Client: How does my starting antibody Fv sit on its target, an antitoxin VbhA domain-containing protein from Acidovorax?

Target: MDAALRERTREAMAQTDAIFALEGFEPTPESRVVNAAILDGRVTIPQLIAEMSGYVREHKTMSGFVESRSWASCTHG

Starting design: VH: EVKLLESGGGLVKPGGSLKLSCTASGITLSSNAMSWVRQIPEKRLEWVASINKAGITSYPDSVAGRFTISRDNVRNILYLQMSSLRSEDTALYYCARLQKGGYWGQGTLVTVSS VL: DIVMTQAAFSNPVTLGTSASISCRSTKSLLFQNYGFGLYWYLQKPGQSPQLLIYQGFYRDSGVPNRFSSSGSGTDFTLRISRVEAEDVGVYYCAQLLQRPYTFGGGTKLEIK

Predicted structure:
Amino acid sequence: MDAALRERTREAMAQTDAIFALEGFEPTPESRVVNAAILDGRVTIPQLIAEMSGYVREHKTMSGFVESRSWASCTHG
Amino acid sequence: EVKLLESGGGLVKPGGSLKLSCTASGITLSSNAMSWVRQIPEKRLEWVASINKAGITSYPDSVAGRFTISRDNVRNILYLQMSSLRSEDTALYYCARLQKGGYWGQGTLVTVSS
Amino acid sequence: DIVMTQAAFSNPVTLGTSASISCRSTKSLLFQNYGFGLYWYLQKPGQSPQLLIYQGFYRDSGVPNRFSSSGSGTDFTLRISRVEAEDVGVYYCAQLLQRPYTFGGGTKLEIK
């Protein structure tokens, strides 16, 4: 993802968060981790959807999903 | 402790008007997205109006143009102005915060009948 | 409009056993790449609805951890482990992702 596209995407995510907050939605720590991984190219949206579906089928819950993902942590430290 | 108390329901003829009130305590209405939801007993719930934190209102097509949600931020009261009432509007009307920290009042009954 | 579909009745359950209540939406409720615009409410007999689950799977304050929710975008399940007598009532799913907000028809949980 080139730098200009990454920055436009970050701004769109922030604007969307602000709009939904007016409706009473809460941003969550898990959503922030997922968004960061998308922006860094560590996961794609189609991959995320497929992994969420598989996790729910196996575990019958979303609890622990983000913590279990190899892409959830930043390895470029 | 959150409390929401609806009032202003009653019997009204078709084509009539009625204004519902929801007195709130333990919650600041201007800091929350607030809604009116109606229910015929043992029947489904139907969303009828919302006002968000910025004061932007929204309605389903079934009531758009006939119902108006508003709030008095000083007195902490949520309103639903209903006009051109129809028999299909007969229901128990709840004042509610639907999102996290959700709370629903006890409801006020509106009966639209000849 | 997003249609939310629930069966009107669950199978009656024995106290202390598990129950599952299903909900389907006609459109994905995925919210901000994680979580869902899905909510679960319980209406106990003679009472107003109360919030159980917000944003797909988060329990509201004071809701026991025996309530859990799972979902895959359009198919959602509320699970109640160790059902108690006070869990009797009608369970509604709802979507608050887009206007108009819509509720499922409700699923009545009964104790055998």

Consultant: Every structure and binding outcome here is computed, not measured. Numbering is sequential along each chain; binder residues carry VH or VL, and unprefixed residues are the target's.

VH grips the stretch from Ala21 to Glu26, where Glu23 takes a hydrogen bond from VH Asn52 and a salt bridge from VL Arg99. The first CDR loop of VL spreads widely, with VL Phe31 against Phe20 and Phe25, and VL Tyr34 reaching Val34 and Met62.

Client: Suppose someone mutates VL Gln55 to Lys. Is that an upgrade for binding?

Consultant: No, a predicted downgrade. Lysine keeps the Phe25 contact and the hydrogen bond to Glu26's backbone, but neither it nor VH Lys100 now packs against Glu26. The two positive charges may compete there.

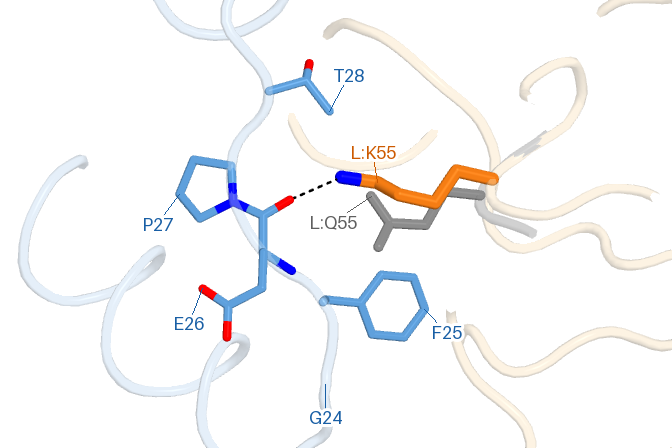
VL Gln55 to Lys near Phe25 and Glu26, with the old side chain gray, the new orange and target residues blue. Only one of the repeated predictions is pictured each time, with dashes for its possible hydrogen bonds; a bond that most other predictions lack is treated as absent in the text.

Client: If I introduce VL Arg99 to Gly and VL Tyr101 to Phe, does binding go down?

Consultant: Yes, predicted binding drops sharply. Glycine cannot make arginine's salt bridge to Glu23, which the tyrosine only grazes. That is a plausible cause, but the mutant has no reliable pose.

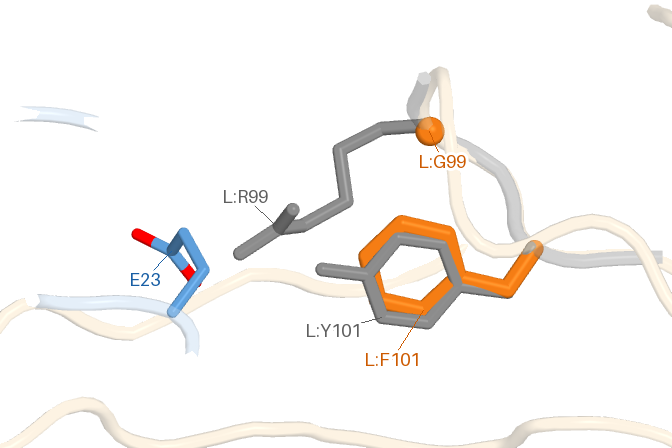
VL Arg99 to Gly and VL Tyr101 to Phe near Glu23, overlaid on the parent's pose.

Client: Should I expect VL Tyr34 to Glu with VL Phe36 to Leu to boost binding?

Consultant: No, expect a steep decline, with no convincing placement. VL Phe36 has no lasting contact to lose, but VL Tyr34 covers a largely hydrophobic patch beside Glu30, probably a poor home for negative charge.

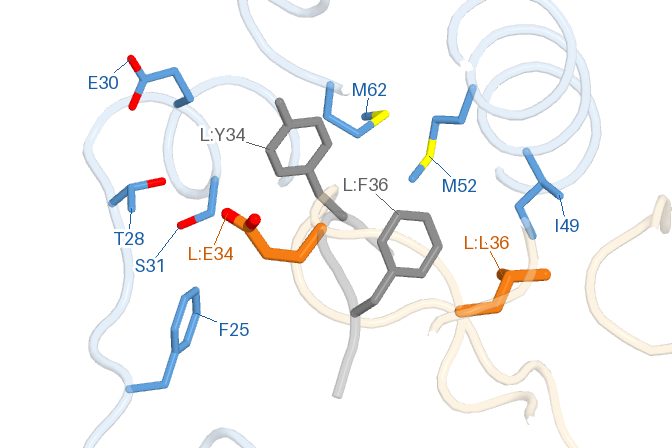
VL Tyr34 to Glu and VL Phe36 to Leu, with Glu30, Met52 and Met62.

Client: Is VL Gly37 to Asp with VL Tyr58 to Phe stronger or weaker than the parent?

Consultant: Weaker, as modelled. Aspartate gains packing against Phe25, but phenylalanine, lacking tyrosine's hydroxyl, trades hydrogen bonds to Thr28 and Glu30 for contact with Met62. VL Gln55 also loses its bond to Glu26.

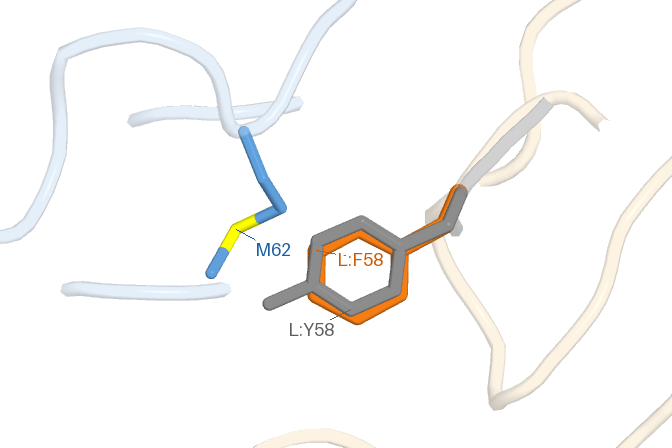
VL Tyr58 to Phe beside Met62, with the parent overlaid on the new pose.

Client: What happens to binding with VL Phe36 to Arg?

Consultant: It is predicted to fall. Neither side chain holds the target, so the cost seems indirect: the pose shifts, and VL Gln32 loses its hydrogen bond to Asp17, although VH Lys100 gains a salt bridge to Glu26.

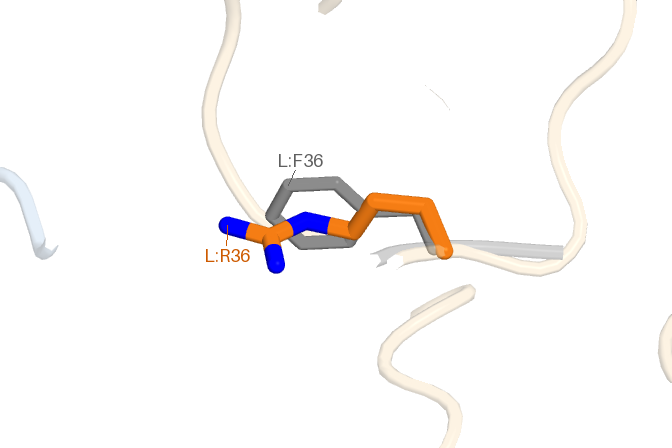
VL Phe36 to Arg, with the parent overlaid on the new pose and no target residue close enough to draw.

Client: Suppose we take VL Gln32 to Tyr and VL Asn33 to Met. An upgrade?

Consultant: No, a large predicted downgrade. The pose moves, with tyrosine meeting Leu48 and methionine lying against Val34 and Met62. The original residues' hydrogen bonds to Asp17 and Asn35 disappear, and the new packing apparently cannot compensate.

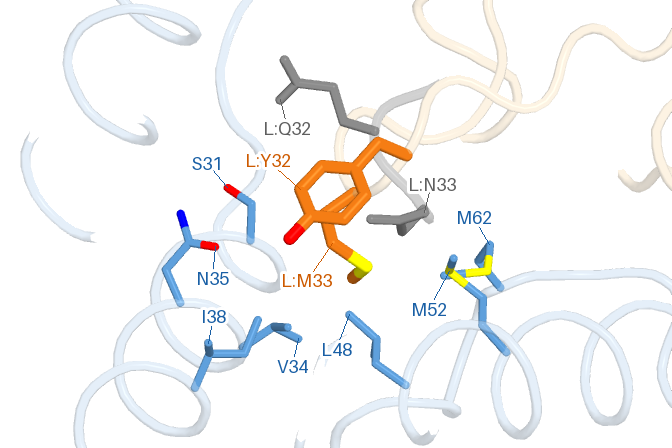
VL Gln32 to Tyr and VL Asn33 to Met near Asn35 and Leu48, with the parent overlaid on the new pose.

Client: If I introduce VH Asn52 to Met and VL Tyr34 to Trp, does binding go down?

Consultant: Yes, heavily, in the prediction. Methionine cannot replace asparagine's hydrogen bond to Glu23, and tryptophan may crowd the tyrosine's site. Without a trustworthy pose, both explanations are tentative.

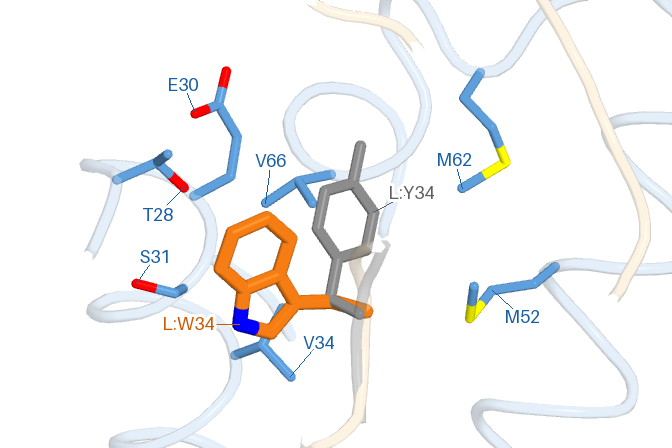
VL Tyr34 to Trp, with Glu30, Val34 and Met62.

Client: Should VL Gln32 to Ile with VL Phe57 to Asp boost binding?

Consultant: Yes, a boost is predicted, and this becomes the parent. The pose shifts: where glutamine bonds to Asp17, isoleucine instead settles against hydrophobic Ile49 and Met52. Aspartate exchanges phenylalanine's Met62 contact for a hydrogen bond to Thr61, and VL Asn33 gains bonds to Thr28. Both mutations look chemically suitable, so either could contribute.

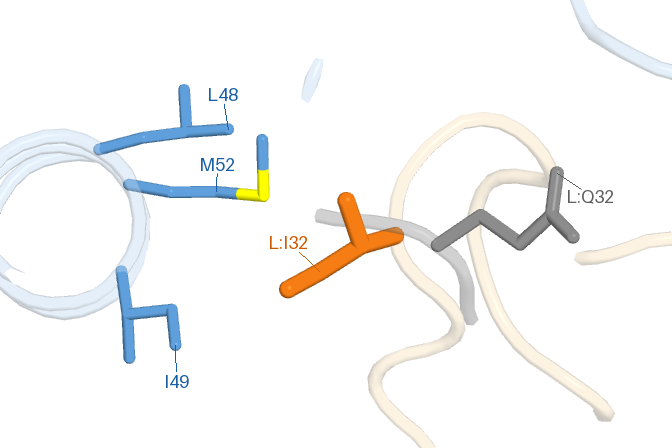
VL Gln32 to Ile by Leu48, Ile49 and Met52, with the previous parent overlaid on the new pose.

Client: Is VH Ala33 to Tyr with VH Leu98 to Gly stronger or weaker than that parent?

Consultant: Neither, it is modelled about on par. Tyrosine touches Glu23 just as alanine does, and neither leucine nor glycine steadily engages the target.

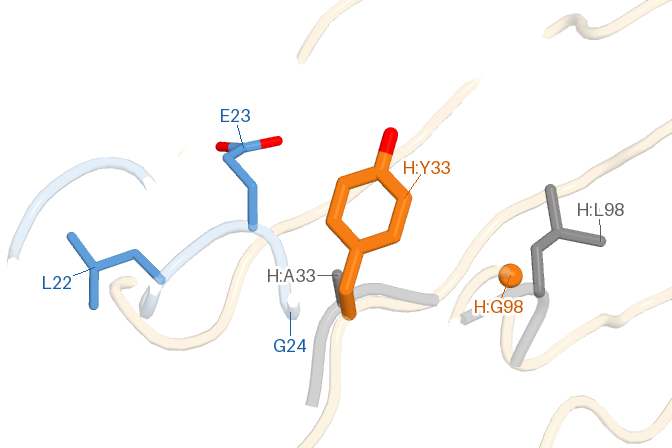
VH Ala33 to Tyr and VH Leu98 to Gly, with Leu22, Glu23 and Gly24.

Client: What happens with VL Gly35 to Arg and VL Tyr39 to Leu?

Consultant: Predicted binding plunges. Arginine adds a salt bridge to Glu30, but leucine loses tyrosine's contact with Phe25, and VL Leu96 leaves that ring too. Uncovering Phe25 may outweigh the new charge pair.

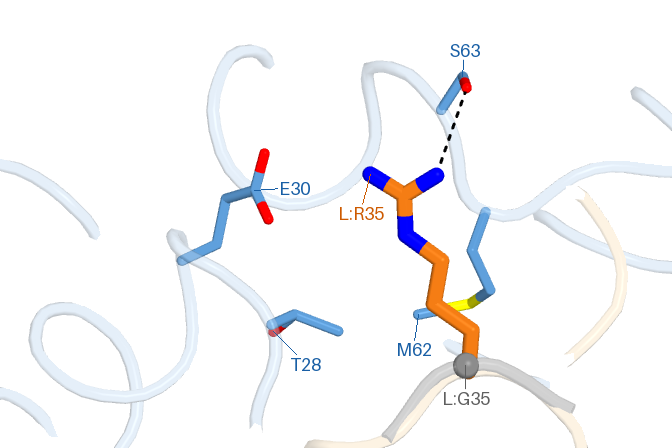
VL Gly35 to Arg near Thr28, Glu30 and Met62.

Client: Suppose someone mutates VH Lys53 to Trp and VL Asn33 to Ser. An upgrade?

Consultant: No, a major computed downgrade. Backbone pairing with Leu22 and Thr28 survives, but tryptophan loses the hydrogen bond to Ala21. Serine, perhaps too short, gives up the Asn35 bond and packing against Ser31 and Val34.

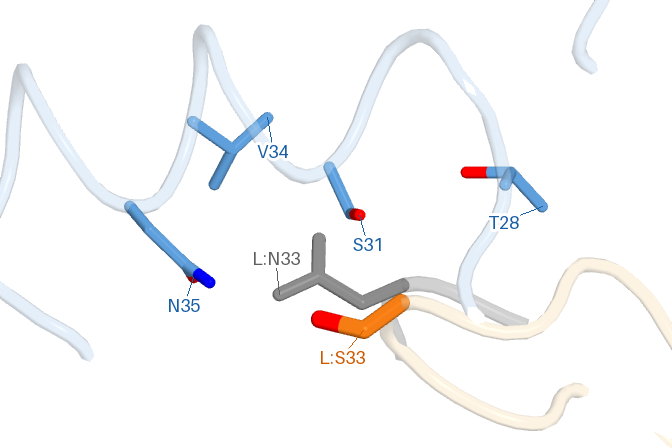
VL Asn33 to Ser, with Thr28, Ser31, Val34 and Asn35.

Client: If I introduce VH Lys100 to Glu, does binding go down?

Consultant: Yes, it is expected to drop. Lysine's salt bridge to Glu26 gives way to a glancing contact, consistent with repulsion between two acids.

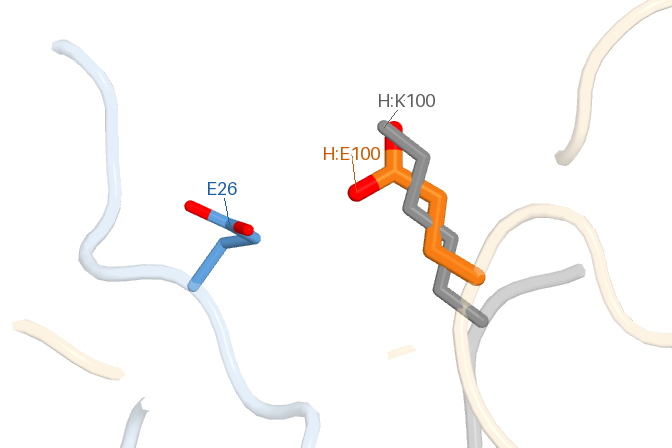
VH Lys100 to Glu beside Glu26.

Client: Should I expect a boost from VH Gln99 to Trp with VL Leu30 to Trp?

Consultant: No, expect a large decline. The tryptophans keep the old contacts and add packing against Glu23 and Met62, respectively, but contacts elsewhere with Phe25, Val34 and Val56 vanish. Their bulk may unsettle the fit, though the contacts hardly explain so large a fall.

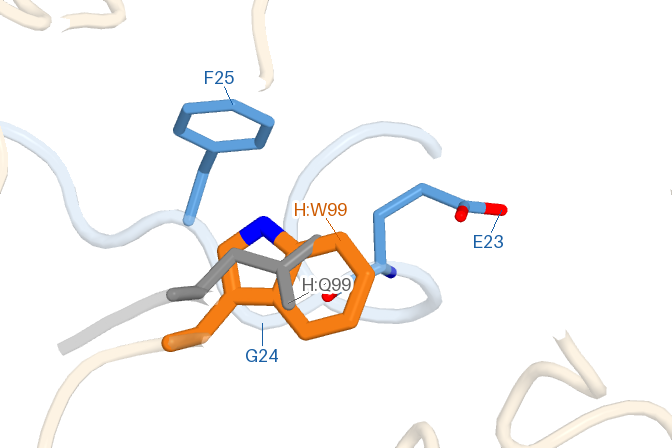
VH Gln99 to Trp near Glu23, Gly24 and Phe25.

Client: Is the VL Gly37 to Leu mutant stronger or weaker than the parent?

Consultant: Stronger by prediction, so it is carried forward. Glycine makes no stable contact, whereas leucine rests against Phe25, probably filling a hydrophobic gap. VL Leu30 also reaches Val56, and VL Ile32 reaches Leu48.

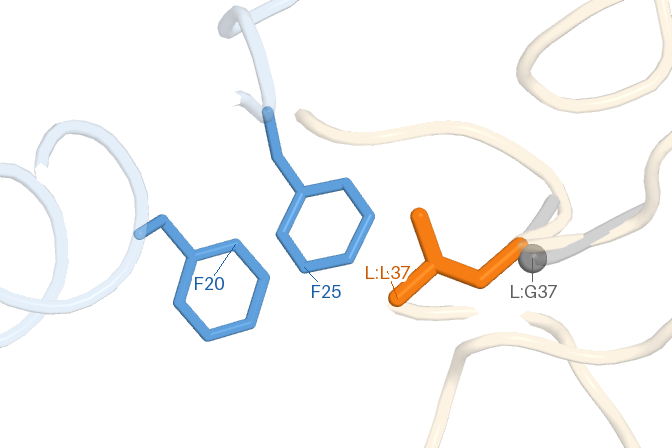
VL Gly37 to Leu beside Phe20 and Phe25.

Client: What happens with VH Gln99 to Val and VL Phe36 to Arg?

Consultant: Predicted binding rises, making this the parent. Valine stays against Gly24 and Phe25 without glutamine's bond to the Glu23 backbone; arginine keeps Val56 but loses Met62. These contacts don't explain the gain. The same arginine is unfavorable alone in the starting design, so either valine or the altered surroundings may make the difference.

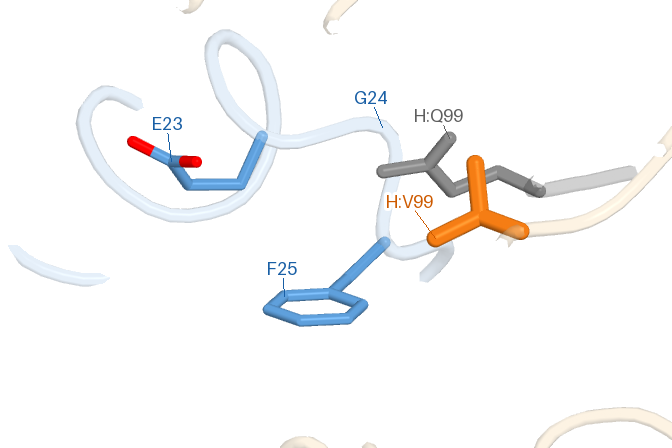
VH Gln99 to Val near Glu23, Gly24 and Phe25.

Client: Suppose we take VH Val99 to Gly and VL Ile32 to Phe. An upgrade?

Consultant: No, a severe predicted downgrade. Glycine abandons Gly24 and Phe25, while phenylalanine trades Met52 for Ile45. Either the gap or the larger ring could be responsible.

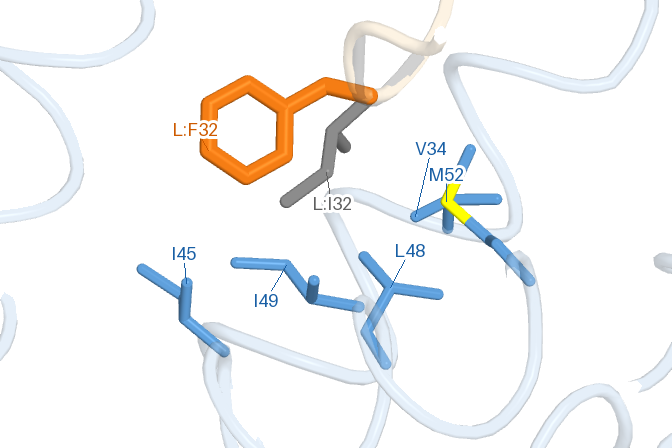
VL Ile32 to Phe among Ile45, Leu48, Ile49 and Met52.

Client: If I introduce VL Leu30 to Gly and VL Tyr101 to Glu, does binding go down?

Consultant: Yes, modelled binding drops steeply. Glycine removes leucine's packing against Met52, Val56 and Met62, plausibly a major cost. Glutamate also loses tyrosine's light touch on Glu23 and Phe25.

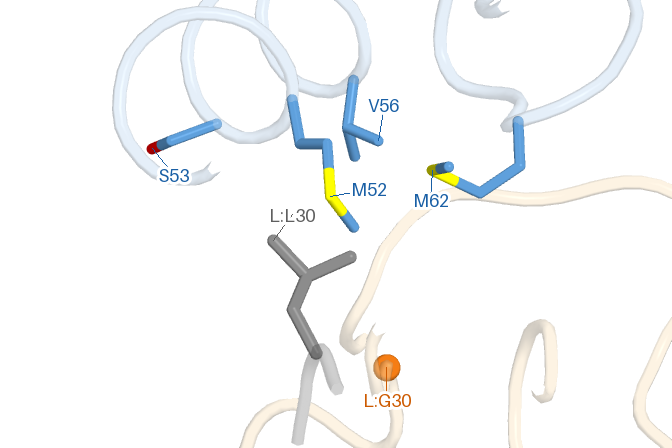
VL Leu30 to Gly, with Met52, Val56 and Met62.

Client: Which design comes out best?

Consultant: The one combining VH Gln99 to Val with VL Gln32 to Ile, VL Phe36 to Arg, VL Gly37 to Leu and VL Phe57 to Asp. It is predicted to bind far better than the start, with a confidently modelled interface.

Final design: VH: EVKLLESGGGLVKPGGSLKLSCTASGITLSSNAMSWVRQIPEKRLEWVASINKAGITSYPDSVAGRFTISRDNVRNILYLQMSSLRSEDTALYYCARLVKGGYWGQGTLVTVSS VL: DIVMTQAAFSNPVTLGTSASISCRSTKSLLFINYGRLLYWYLQKPGQSPQLLIYQGDYRDSGVPNRFSSSGSGTDFTLRISRVEAEDVGVYYCAQLLQRPYTFGGGTKLEIK

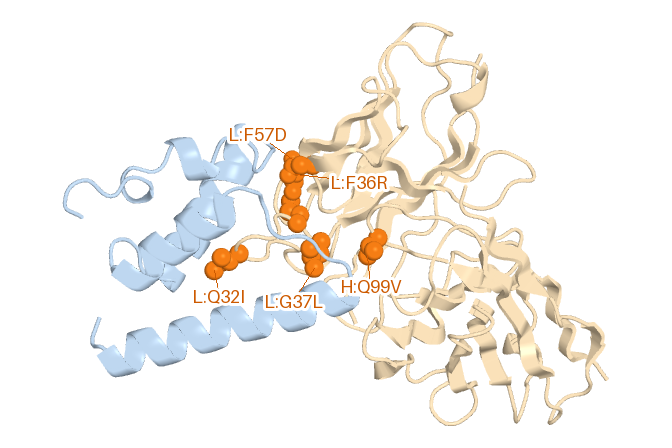
The final complex, with the target pale blue, the binder pale orange and mutated side chains as orange spheres.

Client: So what does this target want from a binder?

Consultant: The predictions favor covering two hydrophobic patches. Phe20 and Phe25 take aromatic VL Phe31, VL Tyr34 and VL Tyr39, plus aliphatic VH Val99 and VL Leu37, the only gain isolated by a single mutation. The face from Leu48 to Val56 suits aliphatic VL Leu30 and VL Ile32.

Around these, they favor positive VL Arg99 and VH Lys100 opposite Glu23 and Glu26, and hydrogen bonds from VH Asn52 to Glu23, VL Asn33 to Asn35 and VL Asp57 to Thr61.

They argue against an acid facing Glu26 or lysine at VL position 55. Also avoid cutting packing residues down to glycine or replacing them with bulky rings, though that evidence comes from paired mutations, and tyrosine at VH position 33 appears tolerated.